Biochemist: The target is the S1 motif domain of chloroplastic PIGMENT DEFECTIVE 338 from Arabidopsis thaliana: NEPIEVKITEWNTGGLLTRIEGLRAFIPKQELVKKVNTFTELKENVGRRFLVQITRLNEDKNDLILSEK

The starting binder is a nanobody: EVQLLESGGGLVQPGGSLRLSCAASGFTFDDYSTSWVRQAPGKGPEWVSGIIEVGGYIYYADSVKGRFTISRDNSKNTLYLQMNSLRAEDTAVYYCARERYGGGDGEGPFAYRGQGTLVTVSS

Structure prediction before any mutation:
Amino acid sequence: NEPIEVKITEWNTGGLLTRIEGLRAFIPKQELVKKVNTFTELKENVGRRFLVQITRLNEDKNDLILSEK
Amino acid sequence: EVQLLESGGGLVQPGGSLRLSCAASGFTFDDYSTSWVRQAPGKGPEWVSGIIEVGGYIYYADSVKGRFTISRDNSKNTLYLQMNSLRAEDTAVYYCARERYGGGDGEGPFAYRGQGTLVTVSS
């Protein structure tokens, strides 16, 4: 549960996407410190770096769920 | 070839219910986030609800929370929208959309949609 720095590569209607060690990783928008209310605000985070923790591993799809909080 | 086919629209009175379906083909359905988008006459597209493939999170626009329920059946490659307590302002063409992850030439959540199904809520 050590915090890690990630760079956001994509967004979707629910949050921000990145990769960690080749695995897809997702930050739900409710887990961002700064509240985002619009899709434009989500899109503006592409390319930015966030310090996050891994909160869940979805073993079925090898996906990671992240939180900034 | 990616195809999305919406159905289930129709004319319904205020307070009524409809269930929309979206049959998907040409891609691995459970690998993509999917959503419902609607467009009322004379207005731009409005995102309604979505299911995020990573983590399975479900989100709703504030205007439909508590009235609409999104779901999907991956074994049938089908996305659903249960619409209850319908209001005149819900009148729109409803589209099923496969979300593109951000960036590039991507149009965000409104790319890769079908032809739509018309929902008319009127007395």

Where do they meet?

Structural biologist: With each chain numbered sequentially, the binder's CDR2 loop lies against target strand residues including R24, F26, D63 and I65. CDR3 meets the target's E10 to T13, along with L17 and helical F39. All structures and effects here are computational predictions, unconfirmed by experiment. Each design modifies the best so far, the baseline.

Biochemist: What happens with I to V at position 52, Y to S at 59 and P to M at 109?

Structural biologist: In CDR2, I52 contacts target N12, G14 and F26, while Y59 meets target K29 and hydrogen-bonds to G14 and Q30. In CDR3, P109 rests against target W11 and F39. The design is disfavored by the calculation. V52 keeps its partners, but S59 only grazes target T13 and M109 loses W11, so those two replacements seem the likelier causes.

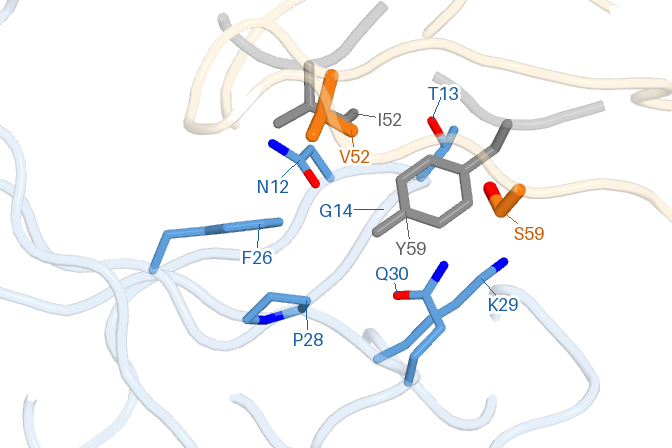
I to V at position 52 and Y to S at 59, with old side chains gray, new ones orange, and target residues, including F26 and Q30, blue. The close-ups each come from a single predicted structure, whose polar contacts are dashed; the description keeps to bonds found in a majority of the models.

Biochemist: And Y to E at position 101 with F to S at 110?

Structural biologist: Both are in CDR3. Y101 lies against target E10, N12 and L17; F110 has no stable target contact. The pair is predicted to improve binding and becomes the baseline. E101 just brushes target E10 and L17, and S110 stays unengaged. Binder V54 gains target L17 and A25, but the contacts offer no clear explanation.

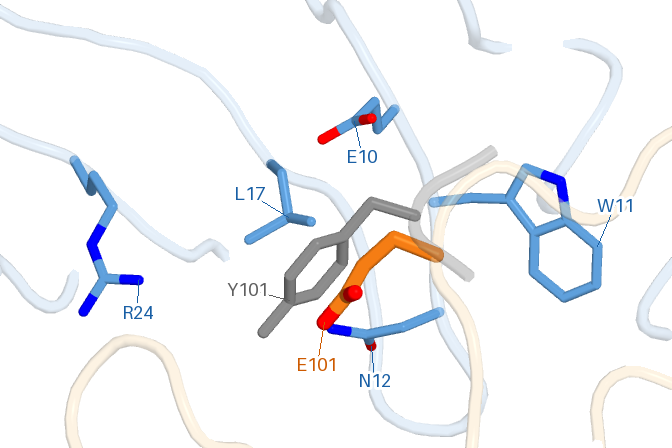
Y to E at position 101, near target E10, N12 and L17.

Biochemist: What about D to G at position 31, I to S at 52 and G to L at 55?

Structural biologist: CDR1's D31 grazes target K61, I52 meets target N12, G14 and F26, and CDR2's G55 makes backbone hydrogen bonds to target N58 and D63. The calculation strongly disfavors this. No reliable binding arrangement emerges; serine may give up nonpolar contact while leucine crowds a close approach.

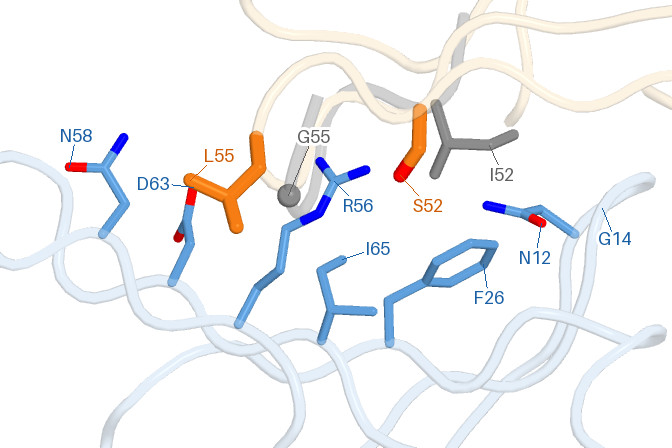
G to L at position 55 and I to S at 52, near target F26, N58 and D63.

Biochemist: How does I to V at position 52 fare with E to Y at 101?

Structural biologist: I52 has those same partners, and E101 skims target E10 and L17. Binding is predicted to be greatly impaired. V52 keeps only target F26, although Y101 spreads across target E10, W11, N12, L17 and F26. The ring's broader contact is evidently insufficient in this setting.

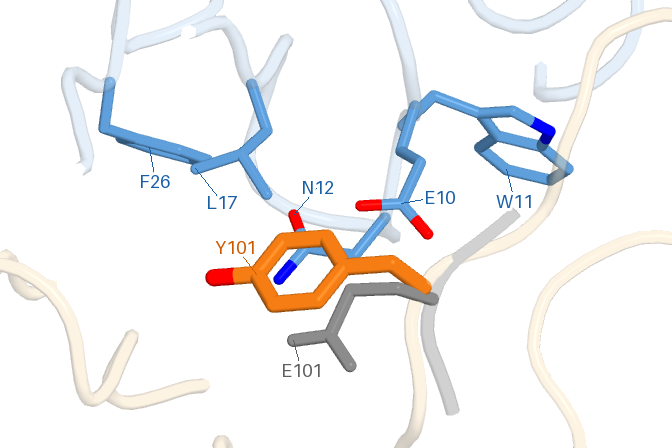
E to Y at position 101, near target E10, W11 and F26.

Biochemist: Take I to L at position 52, G to D at 55 and P to I at 109.

Structural biologist: I52 touches target N12, G14 and F26; G55 bonds to target N58 and D63; P109 meets target W11, T13 and F39. This is heavily disfavored by the calculation, and the binder cannot be placed with confidence. Aspartate beside the target's acidic D63 could be repelled, though no replacement is isolated.

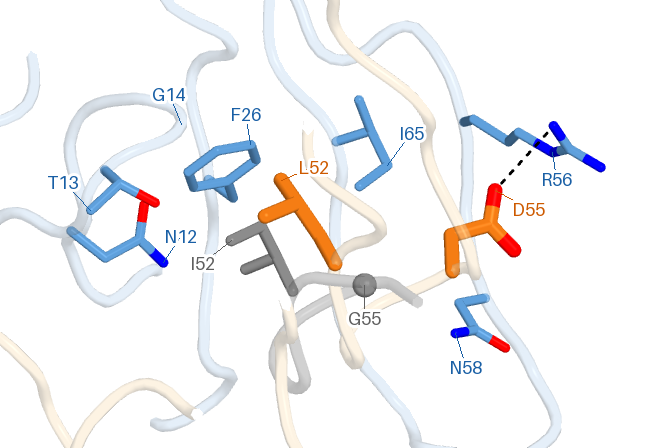
G to D at position 55 and I to L at 52, near target F26, R56 and N58.

Biochemist: And I to V at position 52 with P to L at 109?

Structural biologist: I52 spans target N12, G14 and F26, and P109 spans target W11, T13 and F39. The pair is predicted to impair binding sharply. V52 retains only target F26, and L109 scarcely reaches F39. Thinning both patches at once probably accounts for it.

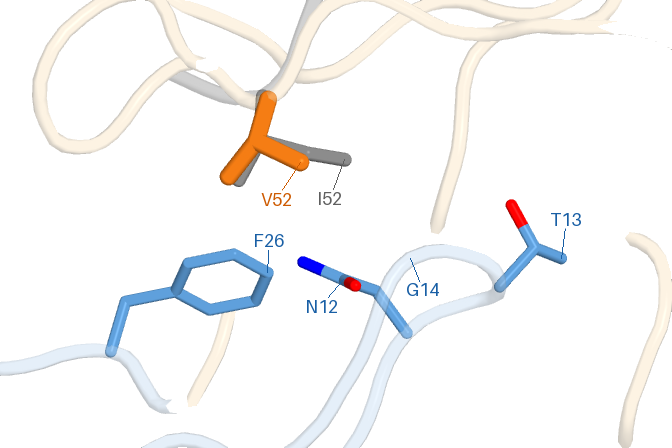
I to V at position 52, near target N12, G14 and F26.

Biochemist: What of Y to I at position 57 and G to K at 106?

Structural biologist: CDR2's Y57 covers target F26, P28 and I65 and hydrogen-bonds to Q30. CDR3's G106 brushes target K43. The calculation disfavors the design by a wide margin. I57 keeps only target I65, while K106 grazes target W11 and K43. Isoleucine probably cannot span this nonpolar surface as a flat ring does, and it lacks the hydroxyl.

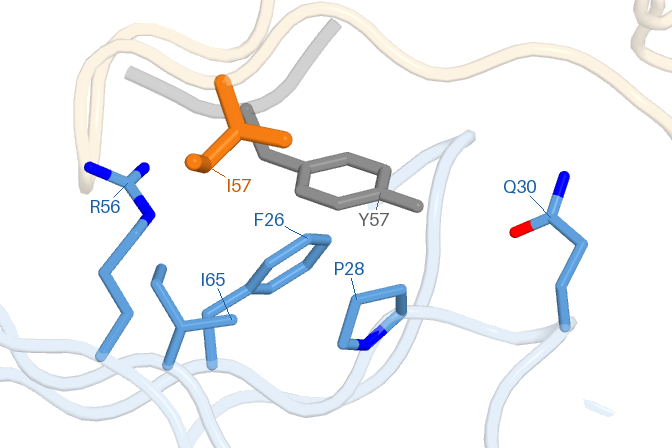
Y to I at position 57, near target F26, P28, Q30 and I65.

Biochemist: Suppose it is Y to W at position 57, with E to N at 99.

Structural biologist: Y57 has the contacts just described, and CDR3's E99 leans on target T13. This is predicted to impair binding severely. W57 retains target F26 and P28 but loses I65 and the Q30 bond. N99 hardly meets target T13, and binder P109 loses T13 and F39. An aromatic ring alone may not suffice, though either replacement could be responsible.

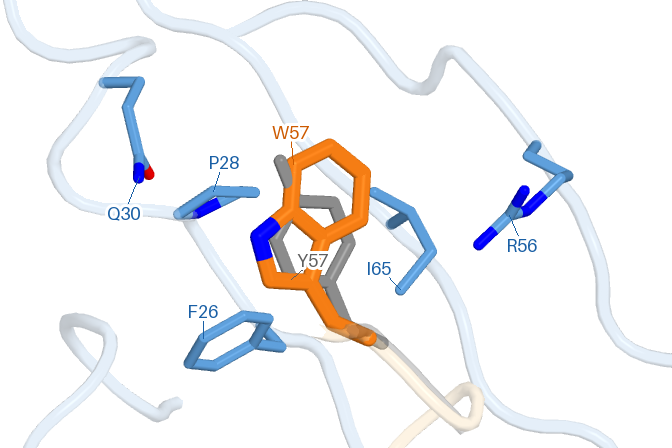
Y to W at position 57, near target F26, P28, Q30 and I65.

Biochemist: What about S to T at position 33 and G to A at 55?

Structural biologist: CDR1's S33 has no lasting target contact, and G55 bonds through its backbone to target N58 and D63. The calculation favors the pair, and both enter the baseline. T33 brushes target N12 and T13. A55 keeps the D63 bond and nestles against target N58 and I65, while binder G102 gains a backbone bond to target E10. The added methyl groups plausibly fill small gaps.

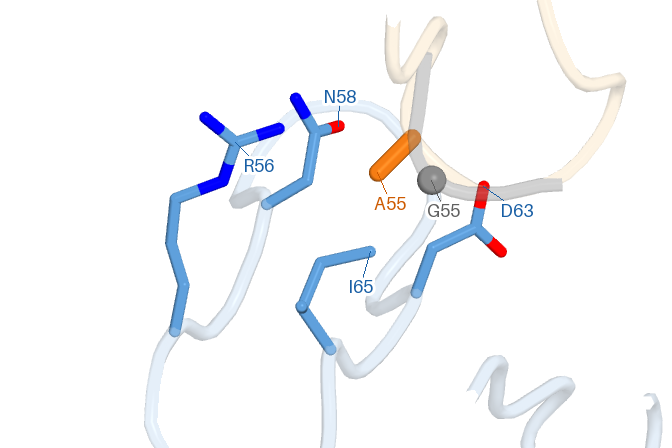
G to A at position 55, near target N58, D63 and I65.

Biochemist: And T to R at position 33 with G to A at 106?

Structural biologist: T33 lightly touches target N12 and T13, and G106 now has a backbone hydrogen bond to target T40. The design is strongly disfavored by the calculation, leaving no dependable pose. Arginine may be too large here, or alanine may restrict the CDR3 backbone.

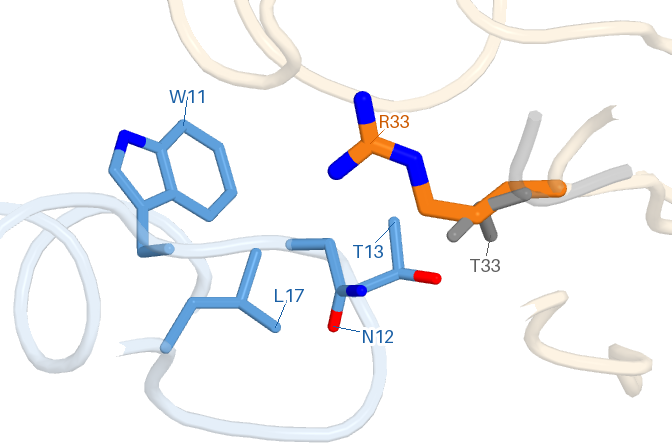
T to R at position 33, near target W11, N12 and T13.

Biochemist: Consider Y to P at position 59 and E to I at 101.

Structural biologist: Y59 now lies over target T13 and G14, hydrogen-bonding to T13, and E101 contacts target E10. These replacements are predicted to impair binding greatly. The pose is too uncertain to read, but proline removes tyrosine's reach and a backbone hydrogen-bond donor, possibly distorting CDR2.

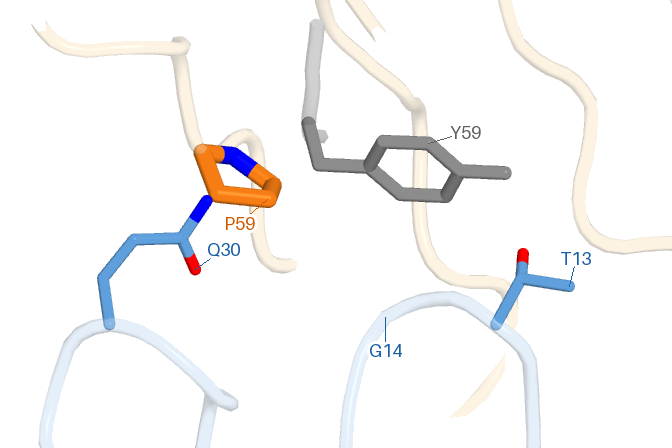
Y to P at position 59, near target T13, G14 and Q30.

Biochemist: How about E to N at position 53 and A to G at 55?

Structural biologist: CDR2's E53 has a backbone bond to target R24; A55 touches target N58 and I65 and bonds to D63. The calculation heavily disfavors this. Those backbone bonds survive, but alanine's packing disappears, as do bonds from binder Y57 to target Q30 and binder E99 to target T13. The methyl may help seat the loop, although the lost charge could also matter.

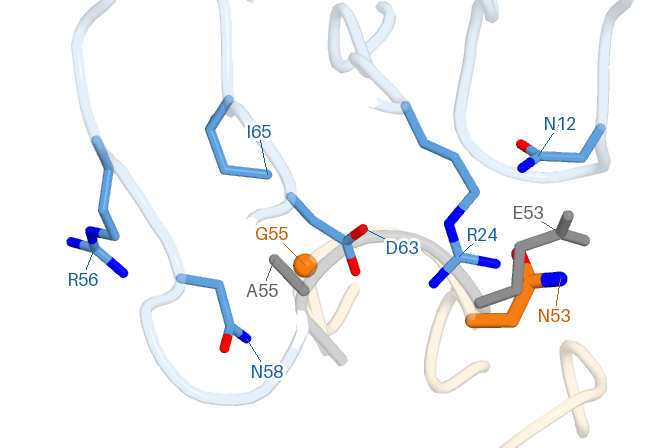
A to G at position 55 and E to N at 53, near target R24, N58 and I65.

Biochemist: What follows from Y to S at position 59 and G to N at 102?

Structural biologist: Y59 engages target T13 and G14, and the backbone of CDR3's G102 bonds to target E10. A large impairment of binding is predicted. S59 merely skims target Q30, N102 skims target E10, and binder G104 loses its backbone bond to target K43. Serine seems too short, and asparagine may reshape CDR3.

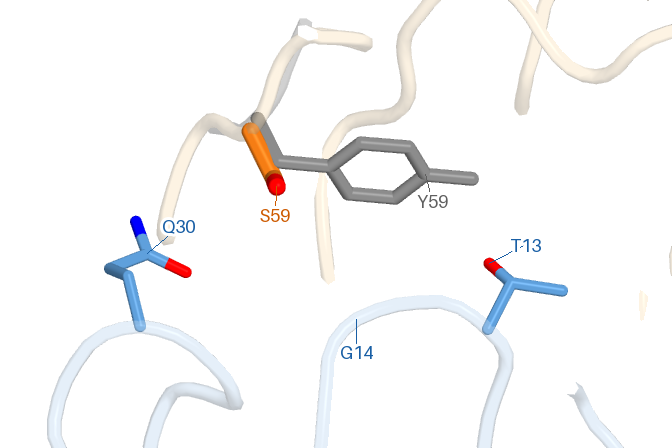
Y to S at position 59, near target T13, G14 and Q30.

Biochemist: And I to V at position 52, E to Y at 101 and S to F at 110?

Structural biologist: I52 touches target N12 and F26, E101 touches target E10, and S110 has no regular partner. This design is favored by the calculation and becomes the baseline. V52 keeps F26, while Y101 lies against target W11 and N12 and pairs backbone to backbone with W11. Binder T33 gains a hydrogen bond to N12; F110 remains unengaged. The same replacements at 52 and 101 are strongly disfavored without binder T33, A55 and F110, so those surroundings probably matter, with F110 perhaps supporting CDR3 internally.

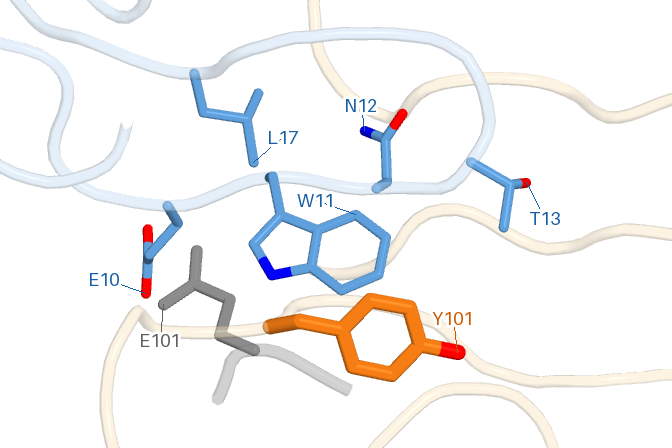
E to Y at position 101, near target E10, W11 and N12.

Biochemist: What about V to I at position 52 and Y to R at 101?

Structural biologist: V52 contacts target F26, and Y101 holds target W11 and N12. The pair is predicted to impair binding substantially. I52 reaches N12, but binder T33 and E99 lose it, and R101 finds no stable partner. Losing tyrosine's packing and backbone pairing is a plausible cause.

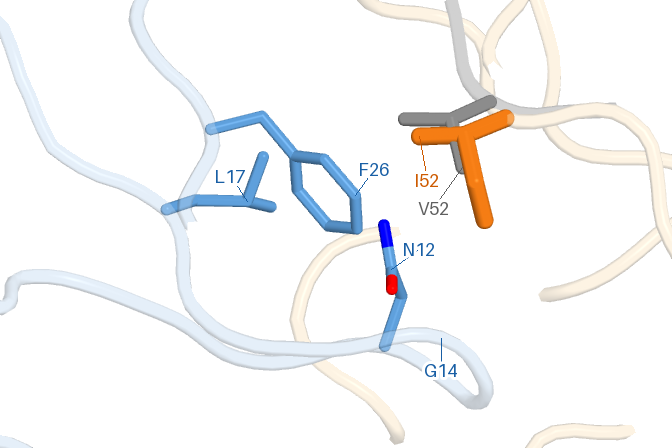
V to I at position 52, near target N12 and F26.

Biochemist: Take V to S at position 52 with R to N at 100.

Structural biologist: V52 meets target F26, and CDR3's R100 lies along target E10 and L17. The calculation strongly disfavors the change. S52 still touches F26; N100 keeps L17 and bonds to target N12 but loses E10. Serine may suit the aromatic surface poorly, and asparagine removes a positive charge beside an acid.

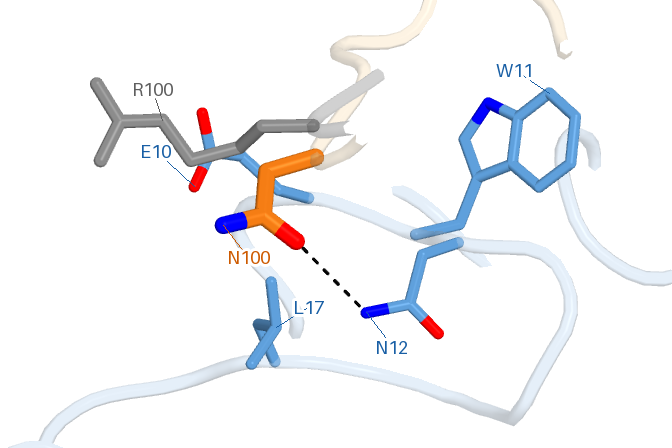
R to N at position 100, near target E10, N12 and L17.

Biochemist: How do E to D at position 53 and V to I at 54 fare?

Structural biologist: E53 rests against target R24 with a backbone bond, and V54 fits against target R24, A25, F26 and D63. Predicted binding is greatly impaired. D53 forms a salt bridge with R24 instead, I54 loses A25, and binder Y57 loses F26. This part of CDR2 appears sensitive to even small changes in shape.

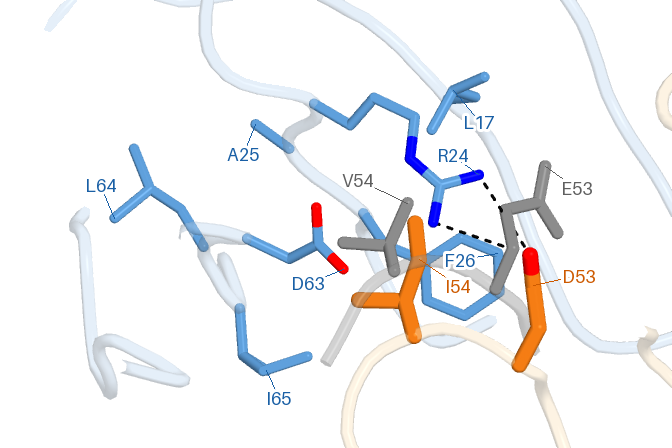
V to I at position 54 and E to D at 53, near target R24, A25 and F26.

Biochemist: And A to G at position 55 with P to L at 109?

Structural biologist: A55 meets target N58, I65 and D63, and P109 meets target W11 and F39. The calculation disfavors this design. L109 keeps both partners, whereas G55 trades alanine's contacts for a backbone bond to target R56, and binder V54 loses target A25. That suggests a shifted CDR2, without clearing leucine.

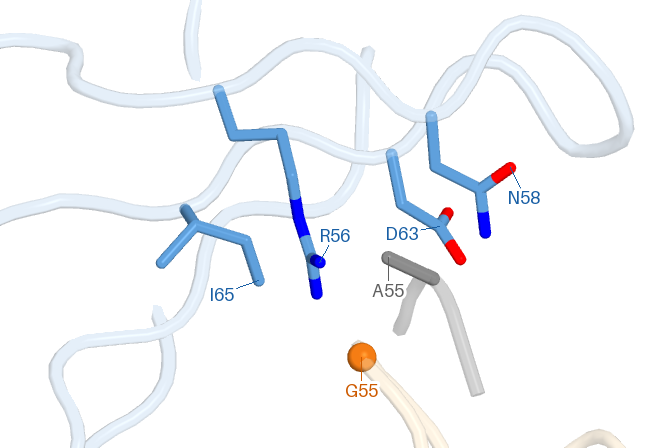
A to G at position 55, near target R56, N58, D63 and I65.

Biochemist: Which design is best overall?

Structural biologist: The one carrying S to T at position 33, I to V at 52 and G to A at 55, with Y101 and F110 restored. The calculation favors it strongly over the start and gives a confident interface: EVQLLESGGGLVQPGGSLRLSCAASGFTFDDYTTSWVRQAPGKGPEWVSGIVEVAGYIYYADSVKGRFTISRDNSKNTLYLQMNSLRAEDTAVYYCARERYGGGDGEGPFAYRGQGTLVTVSS

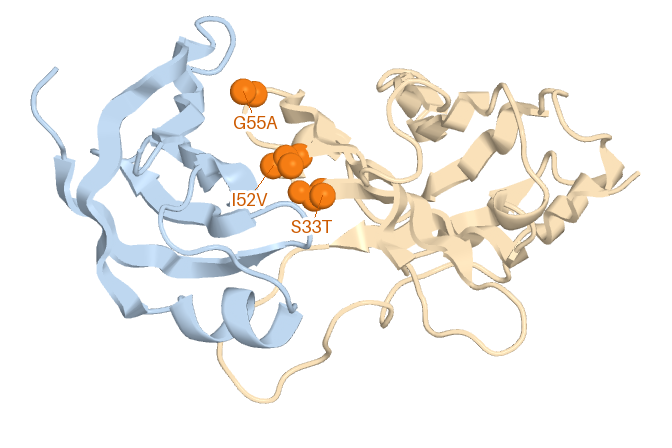
The final complex, with the target pale blue, the binder pale orange and side chains differing from the start as orange spheres.

Biochemist: So what does this target want from a binder?

Structural biologist: The predictions favor a closely fitted CDR2: valines at 52 and 54 against target F26, alanine at 55 beside target N58 and I65, tyrosine at 57 spanning target F26, P28, Q30 and I65, and tyrosine at 59 over target T13 and G14. Along target E10 to T13, they favor hydrogen bonding and packing from binder T33, E99, R100 and Y101, with F110 retained in the loop. Binder P109 suits target W11 and F39, and framework W47 also covers F39.

They disfavor designs with bulky or charged residues at 33 or 55, serine at 52, replacements for the CDR2 tyrosines, or side chains added to glycines 102 and 106. Because the replacements come in groups, these preferences are firmest as a combination.